# Point mutations in a minibinder against a type 12 methyltransferase

The starting design is a 91-residue minibinder built from helices and β-strands, and the model cannot place it on its target with any confidence. That target is methyltransferase type 12 from Acidobacteriota, possibly a single domain of the protein. All structures and binding changes described here are computational predictions, not laboratory measurements.

Target sequence: MSNPWLTVPLTEYEQHMSSVEVQQLGALSDLFAEAIGHCRPLSIAVLGIAGGNGLDHIDSSLTARVVGLDLNPQYLEAVRERYSHLPGLELHCVDLSEQHVEFEPVQLVHAALVFEHAGVDCCLENAISMIAPGGNLSVVLQLPTESGQTAVASQFSSIQNLKSHFSLISPAWLRESLAGRGFRLIHQTTRALPAGKGFWTGIFSAPDAHESEMTPRPYA

Starting binder sequence: DNAEEFMRLLRRFGPFEIRGDEEKLRRSLRERDLFRVRLREYPAGGRYVYRLRIRGREEYVLVKIILSPGVSEERAFRYYEEIRDFFRRLL

Predicted structure:
């Protein structure tokens, strides 16, 4: 068992993230709403969807397809139960750090606090591959504290175990990496959190691109 | 040999770099293990890139073919069409 996210109960994760000392669940929800408002997408993919935080911000009269991806099947079951009313909801259990995906592209890919756990190799390639030409990528990254601490303080041992799969990702590095791939940064901001923590968020526009899909013709 | 024909095609575009598992690509071409082929052409870092994703029976191939700097948008699109047509003929 190499990925600790498989052992974190959704209730403990959500209680930690919404606690007075952490206050991250509401902040993440707000940043997702902001990305939706900027991009006004007809289709969305959420990497590391967890319990579906922020899905209520989706305007179902505009967005007809929502793709949720997570490693933990229990999280996806909770999302399916909580959001059965969302039209076009697709949920996939996948390890984005190890498996290449081939989902139909979407207009917005939202990746909040996923690259710190899944890395920026396979997972970033997956994120990019899911973006339709001219579409958008929304990223939320954890900022370092003033002291340089990255430790997660929690009463839950399951949350403390996440440290083994966590690495901070530099927003500057990400911006440069995506610029080198033709992406353009269209919006960025920071959100302050308790205990000197913060989030950085960036919204990128993918370049226009040409794309073809080819499959063997039927014999007939 | 389909793999050699593909490499000859690419060499006509000028200097290029392949990132990814070229041997898997060559095997998929030789065996026509091509159940789904996706081709994307996009600019990156002052160069045009062809990202080729091939789903086979048991293999998944992801390679990037990166052209030298200075290839125009028009020529890059023509090369994209030639790669697309190569796969359409093969499938």
């Amino acid at each position: 068992m190499s990925n600790p996210w498989l052992t974190v109960p959704l209730t403990e994760y959500e209680q930690h993230m919404s606690s007075v000392e952490v206050q991250q669940l509401g902040a993440l929800s707000d940043l997702f709403a902001e990305a939706i408002g900027h991009c006004r997408p007809l289709s969305i993919a959420v990497l590391g969807i967890a319990g579906g935080n922020g899905l209520d911000h989706i305007d179902s009269s505009l967005t007809a397809r929502v793709v949720g991806l997570d490693l933990n099947p229990q999280y996806l079951e909770a999302v399916r139960e909580r959001y059965s009313h969302l039209p076009g909801l697709e949920l996939h259990c996948v390890d984005l750090s190890e498996q290449h995906v081939e989902f139909e592209p979407v207009q917005l890919v939202h990746a909040a606090l996923v690259f710190e756990h899944a890395g920026v190799d396979c997972c970033l390639e997956n994120a990019i591959s899911m973006i339709a030409p001219g579409g958008n990528l929304s990223v939320v990254l954890q900022l370092p504290t003033e002291s340089g601490q990255t430790a997660v303080a929690s009463q839950f041992s399951s949350i403390q175990n996440l440290k083994s799969h966590f690495s901070l990702i530099s927003p500057a590095w990400l911006r440069e990496s995506l610029a080198g791939r033709g992406f353009r940064l269209i919006h960025q901001t920071t959100r302050a959190l308790p205990a000197g923590k913060g989030f950085w968020t960036g919204i990128f526009s993918a370049p226009d691109a040409h794309e073809s899909e080819m499959t063997p013709r039927p014999y007939a | 040999d389909n793999a050699e024909e593909f490499m000859r095609l690419l060499r006509r575009f000028g200097p290029f770099e392949i990132r990814g598992d070229e041997e898997k690509l060559r095997r998929s071409l030789r065996e026509r293990d091509l159940f789904r082929v996706r081709l994307r052409e996009y600019p990156a870092g002052g160069r045009y890139v062809y990202r080729l994703r091939i789903r086979g029976r048991e293999e998944y191939v992801l390679v990037k073919i990166i052209l030298s700097p200075g290839v125009s948008e028009e020529r890059a699109f023509r090369y994209y069409e030639e790669i697309r047509d190569f796969f359409r003929r093969l499938l």

Each variant carries one mutation in the binder and is compared with the incumbent, the best design up to that point.

## The C-terminal end, strand 2 and the following loop

Leu91→Met, at the binder's last residue, leaves predicted binding essentially unchanged. The methionine lies against target Met214, Thr215 and Pro216, a reasonable setting for a flexible nonpolar side chain. These contacts bring no evident advantage, and the starting design remains the incumbent.

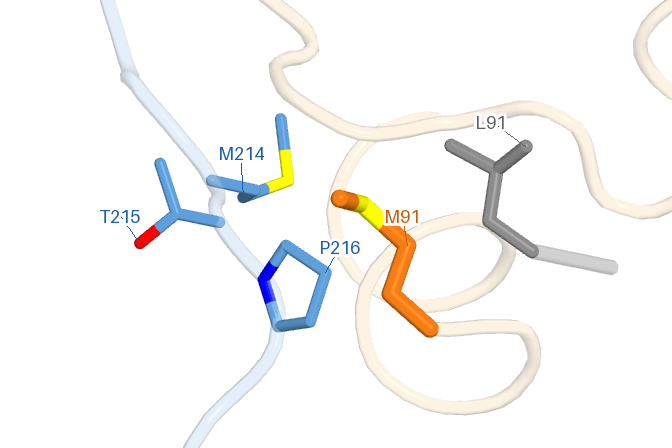
Leu91→Met beside target Met214, Thr215 and Pro216, with the old side chain in gray, the new one in orange and target residues in blue. Only one of the repeated predictions is pictured each time, with dashes for its possible hydrogen bonds; a bond that most other predictions lack is treated as absent in the text.

Leu39→Arg, in strand 2, is predicted to weaken binding and is discarded. Neither design has a reliable placement, so contacts cannot explain the loss. One possibility is that this position tolerates a charge less well than a hydrophobic group.

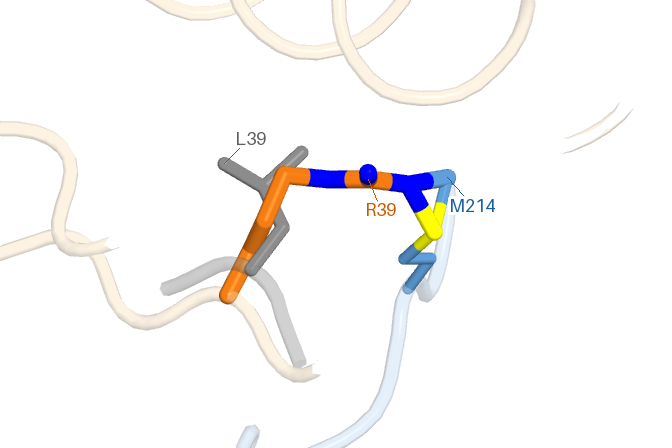
Leu39→Arg with target Met214, the old binder superposed on the variant's pose.

Gly45→Val, in the loop after strand 2, also underperforms in silico. The binding mode stays unresolved. A β-branched residue could restrict the loop without offering a useful interaction in return, but this is conjecture, and the glycine stays.

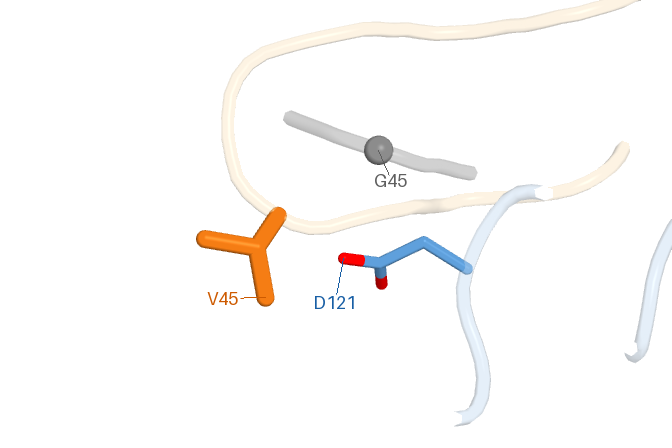
Gly45→Val with target Asp121, the old binder overlaid on the variant's pose.

With Leu91→Ile, the design is about as likely to bind as before, by the model. The mutation moves the branch point of a hydrophobic side chain and leaves the placement uncertain. It is not retained.

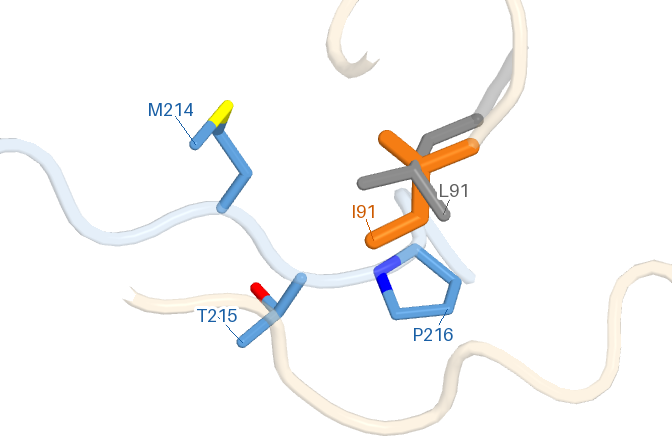
Leu91→Ile with target Met214, Thr215 and Pro216, the old binder aligned to the variant's pose.

Arg84→Gly, in helix 3, has no appreciable effect on predicted binding. It removes a long, charged side chain, and the remaining glycine only grazes target Met214. The arginine seems to contribute little at this stage, but nothing is gained by removing it and the incumbent stands.

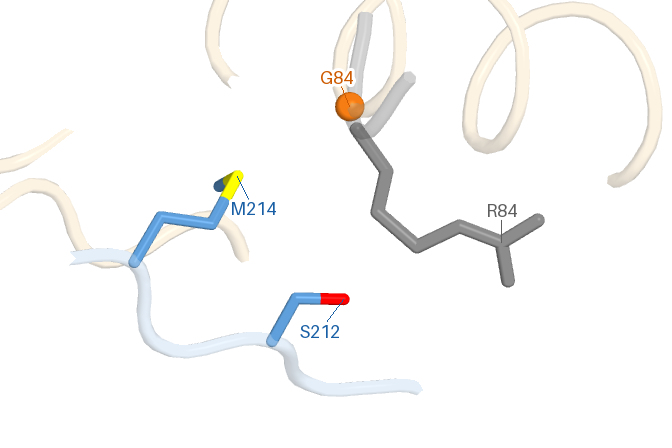
Arg84→Gly near target Ser212 and Met214.

Arg88→Leu, one turn further along the same helix, is expected to reduce affinity and is dropped. Exchanging a positive charge for a hydrophobic group yields no dependable complex, so the cause cannot be traced to a contact.

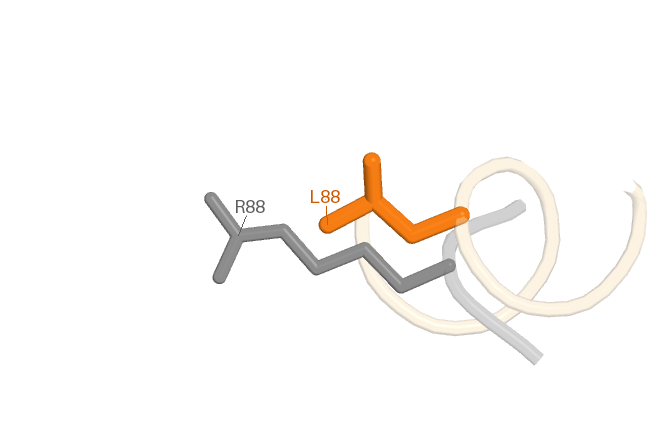
Arg88→Leu, with the old binder superposed on the variant's pose and no target residue near enough to draw.

Glu41→Gln, in strand 2, performs on a par with the incumbent in silico. The amide keeps the length of glutamate while removing its charge, and the model remains unsure where the binder sits. The mutation is set aside.

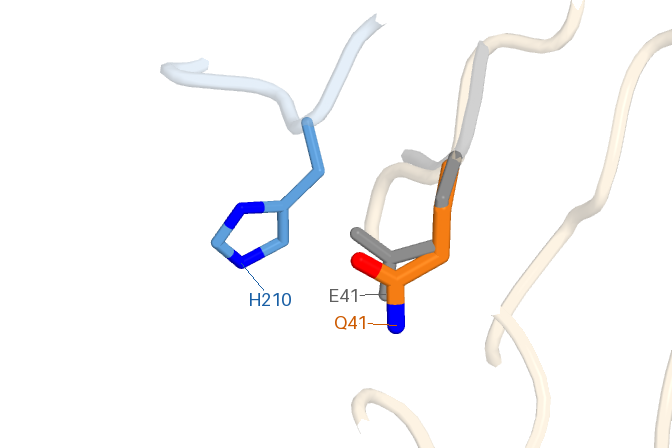
Glu41→Gln with target His210.

Leu91→Lys makes little difference to predicted binding and is not kept. The lysine forms no persistent contact with the target. Since methionine, isoleucine and lysine all perform much like leucine, the terminal side chain appears not to limit the starting design.

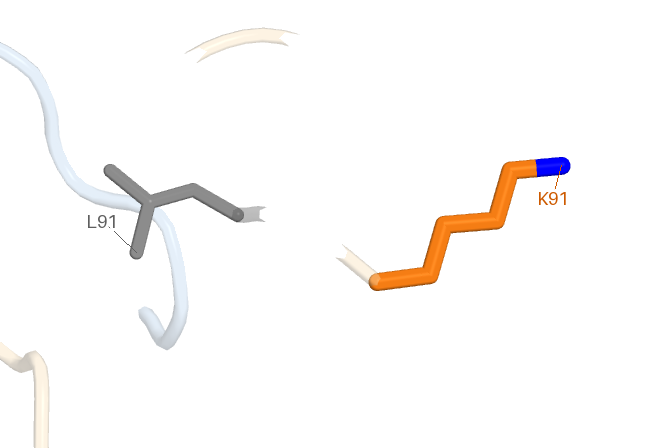
Leu91→Lys, with the old binder overlaid on the variant's pose and no target residue within drawing range.

Glu41→Asp is expected to leave affinity about the same. Unlike the starting design, this variant has an interpretable arrangement: Asp41 pairs backbone to backbone with target His210, rests against it, and makes further hydrogen bonds to its main chain and side chain. A short carboxylate suits that polar neighbor, yet the contacts bring no overall gain, and the starting design is still the incumbent.

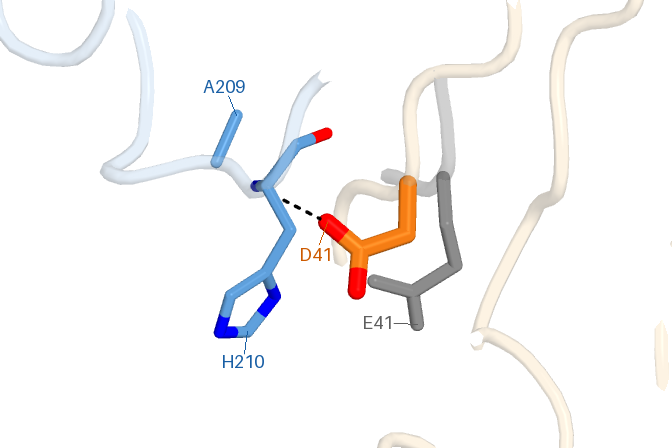
Glu41→Asp alongside target Ala209 and His210.

## Strands 4 and 2 across the binder's sheet

Lys64→Arg, in strand 4, is predicted to strengthen binding and becomes the incumbent. Its own contacts do not explain why, because the only one of note is an approach to target Arg181, which carries the same charge. The binder now has a defined placement, however, with strand 2 running alongside the target strand from His210 to Met214. The benefit may be indirect, perhaps through the way the broader guanidinium group sits on the binder's sheet.

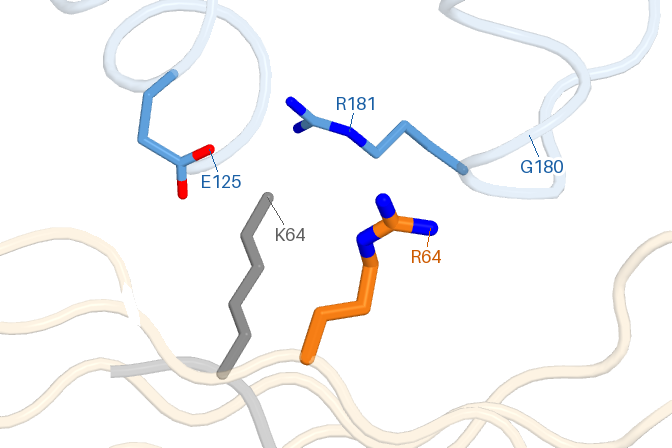
Lys64→Arg among target Glu125, Gly180 and Arg181.

Tyr42→Glu, in strand 2, is predicted to diminish binding. The tyrosine lies against target Arg181, Gly182 and Pro207, whereas glutamate makes only glancing contact with Arg181 and forms no salt bridge despite its opposite charge. Binder Arg40 also loses its salt bridge to target Glu211. New packing of binder Arg51 against target Ser129, and of binder Tyr80 against Glu211, does not compensate. The site appears to prefer a broad ring to a carboxylate, and Tyr42 is retained.

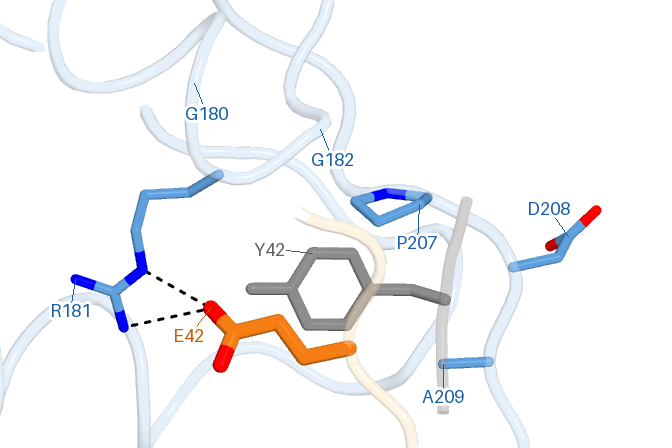
Tyr42→Glu next to target Arg181, Gly182 and Pro207.

Leu39→Phe is expected to enhance affinity and is carried forward together with Arg64. Both residues pair with the backbone of target Ser212, but the phenyl ring also presses against Ser212 and Met214. Elsewhere, binder Arg51 gains a hydrogen bond to target Ser129. Binder Val37 and Arg40 lose their packing with target Met214 and Ala209, respectively, and binder Tyr80 loses a hydrogen bond to the Ser212 backbone. The net gain plausibly comes from the larger nonpolar surface covering the target strand, since methionine is a good partner for aromatic rings.

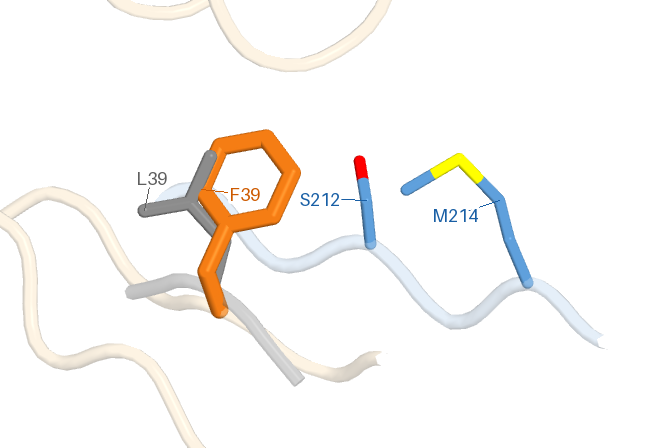
Leu39→Phe against target Ser212 and Met214.

Arg38→Tyr, at the neighboring position, makes the design far less likely to bind, by the model. Arg38 lies along target Glu213 and forms a salt bridge with it, and with tyrosine the model can no longer settle on a complex. A neutral ring cannot replace the ion pair, which suggests that this position needs its positive charge. Arginine stays.

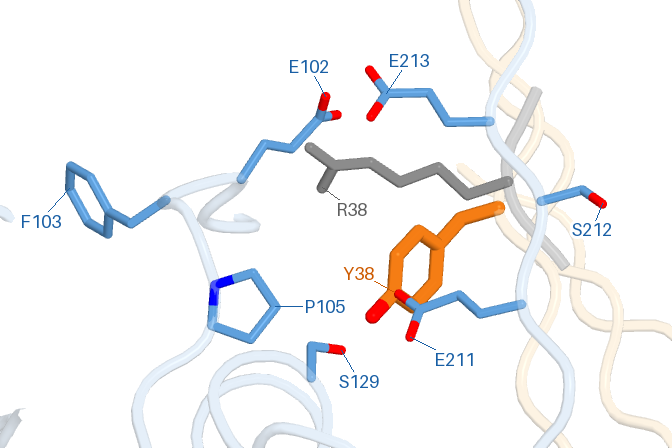
Arg38→Tyr near target Glu102, Glu211 and Glu213, the variant superposed on the incumbent's pose.

Phe35→Tyr, earlier in strand 2, underperforms severely in silico and is rejected. The phenylalanine only brushes target Met214, Thr215 and Pro216, yet adding a hydroxyl leaves the binder without a reliable placement. Such light contacts do not account for so large a loss. The hydroxyl may be poorly accommodated within the binder or at the rim of the interface.

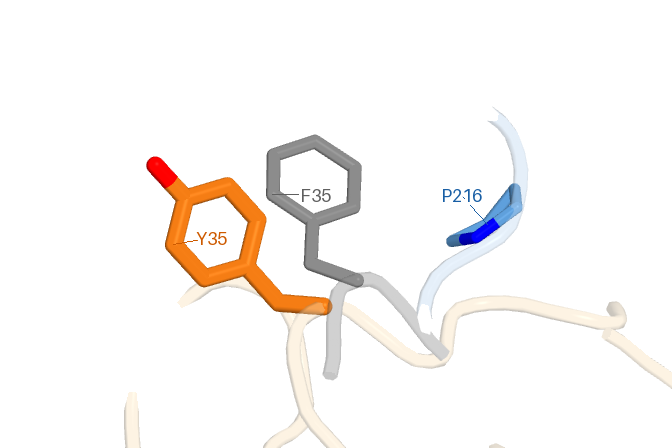
Phe35→Tyr near target Pro216, the variant aligned to the incumbent's pose.

## The loop after strand 2, strand 3 and the paired strands

Gly45→Arg is predicted to boost binding, and the variant takes over as incumbent with Phe39 and Arg64 in place. Glycine makes no lasting contact with the target. Arginine reaches a target helix, where it forms a salt bridge with Glu176, donates a hydrogen bond to that residue's backbone and lies across Ala179 and Gly180. Valine, which lowers predicted binding in the starting design, has neither this reach nor this charge, so the gain probably depends on those properties more than on simply replacing glycine.

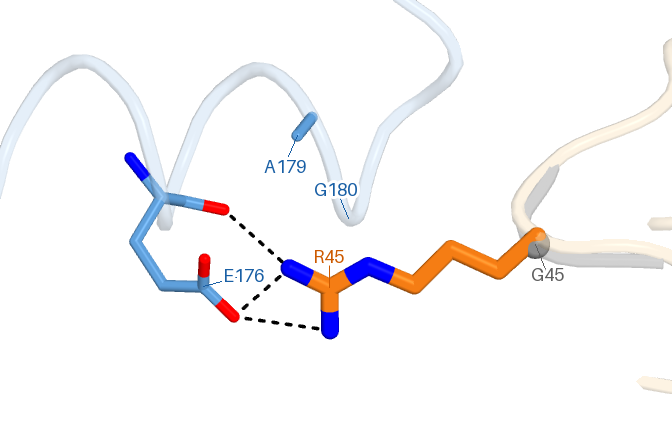
Gly45→Arg with target Glu176, Ala179 and Gly180.

Arg51→His, in strand 3, is expected to reduce affinity sharply and is not adopted. Arg51 engages another target helix through a salt bridge to Glu125 and hydrogen bonds to the Glu125 backbone and to Ser129. With histidine, the binding mode becomes uncertain. Shorter and mostly uncharged at neutral pH, histidine is presumably unable to span the same network.

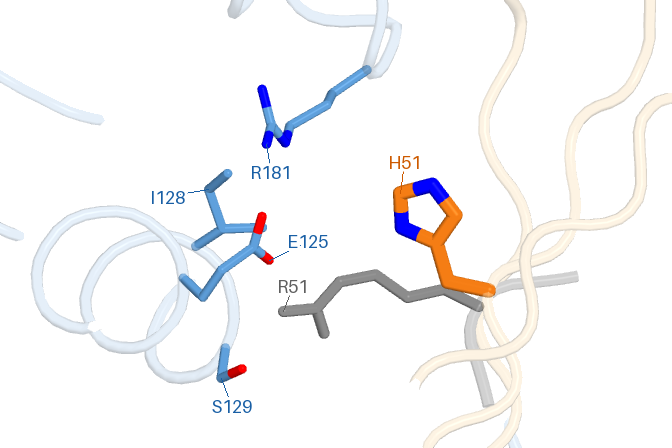
Arg51→His near target Glu125, Ile128 and Ser129, the variant overlaid on the incumbent's pose.

Glu41→Thr is predicted to weaken binding. Threonine preserves the backbone pairing with target His210, but merely rests against the histidine where glutamate makes an additional hydrogen bond. Binder Tyr42 loses contact with target Ala209, while binder Tyr80 regains its hydrogen bond to the Ser212 backbone. Threonine generally favors strands, but here the lost hydrogen bond may matter more. That reading fits the neutral results for aspartate and glutamine, both good acceptors, although those come from the starting design. Glu41 is kept.

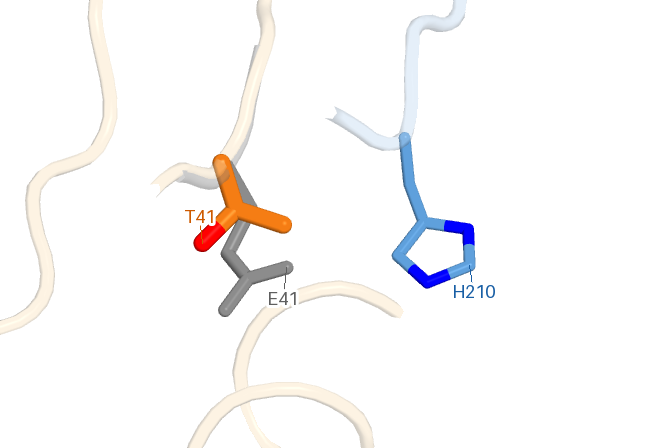
Glu41→Thr beside target His210.

With Phe39→Asn, the design is much less likely to bind, by the model, and the incumbent is unchanged. Asparagine still pairs with the backbone of target Ser212, but the ring's packing against Ser212 and Met214 is gone. The binder shifts, and its Arg51 loses both the salt bridge to target Glu125 and the hydrogen bond to Ser129. Taken with the arginine and phenylalanine variants, this suggests that position 39 needs hydrophobic bulk, which may also hold other parts of the sheet in position.

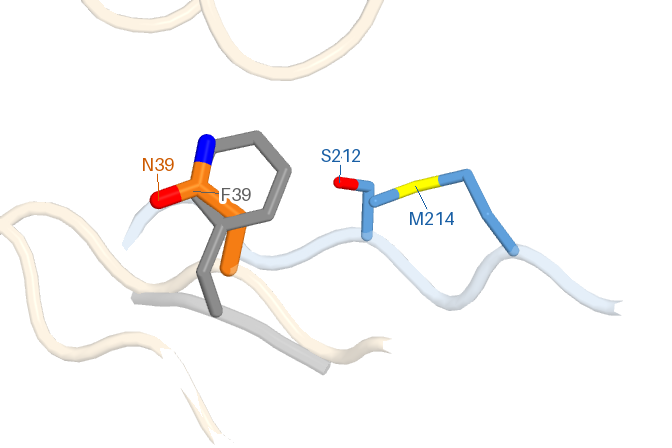
Phe39→Asn with target Ser212 and Met214, the old binder superposed on the variant's pose.

## The interface as a whole

The best design is Leu39→Phe/Gly45→Arg/Lys64→Arg. It far outperforms the starting design in silico, and its interface is predicted with confidence.

Final binder sequence: DNAEEFMRLLRRFGPFEIRGDEEKLRRSLRERDLFRVRFREYPARGRYVYRLRIRGREEYVLVRIILSPGVSEERAFRYYEEIRDFFRRLL

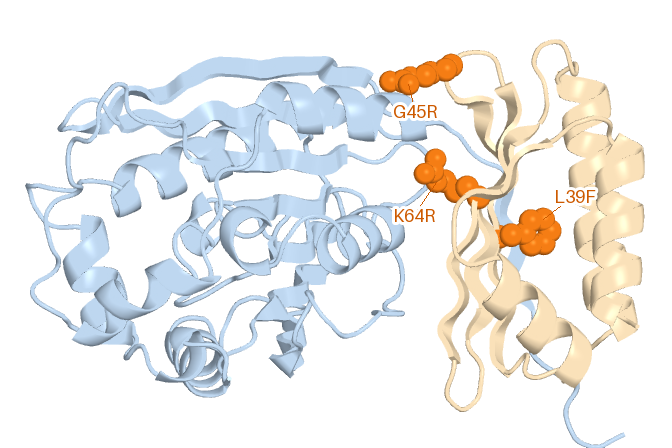
The final complex, with the target in pale blue, the binder in pale orange and the side chains of Leu39→Phe/Gly45→Arg/Lys64→Arg as orange spheres.

The predictions favor a binder that lays a strand alongside the target's His210–Met214 strand. Binder Val37, Phe39 and Glu41 pair through their backbones with target Met214, Ser212 and His210, respectively. Binder Phe77 and Tyr80 add packing at the His210 end, and Phe87 and Leu91 at the Met214 end. Backbone pairing alone appears insufficient: the model prefers a large hydrophobic ring at position 39, a hydrogen-bond acceptor at 41, and an aromatic side chain at 42, which in the final design covers target Arg181, Pro207 and Ala209.

Around this strand, the predictions favor long, positively charged side chains that reach the target's glutamates. Binder Arg38 meets Glu213, Arg51 meets Glu125, and Arg45 meets Glu176, each supported by a direct comparison. Binder Arg36 also bridges to target Glu102 and Glu213, Arg40 to Glu211, and Arg55 to Glu102, though these positions are untested. Arginine is preferred to lysine at 64 for reasons the contacts leave open.

By the same predictions, the changes to avoid are polar or charged residues at 39, replacement of the arginines at 38 and 51 with neutral rings, glutamate at 42, threonine at 41, and an added hydroxyl on Phe35. Valine at 45 and leucine at 88 are also disfavored, on evidence from the starting design alone.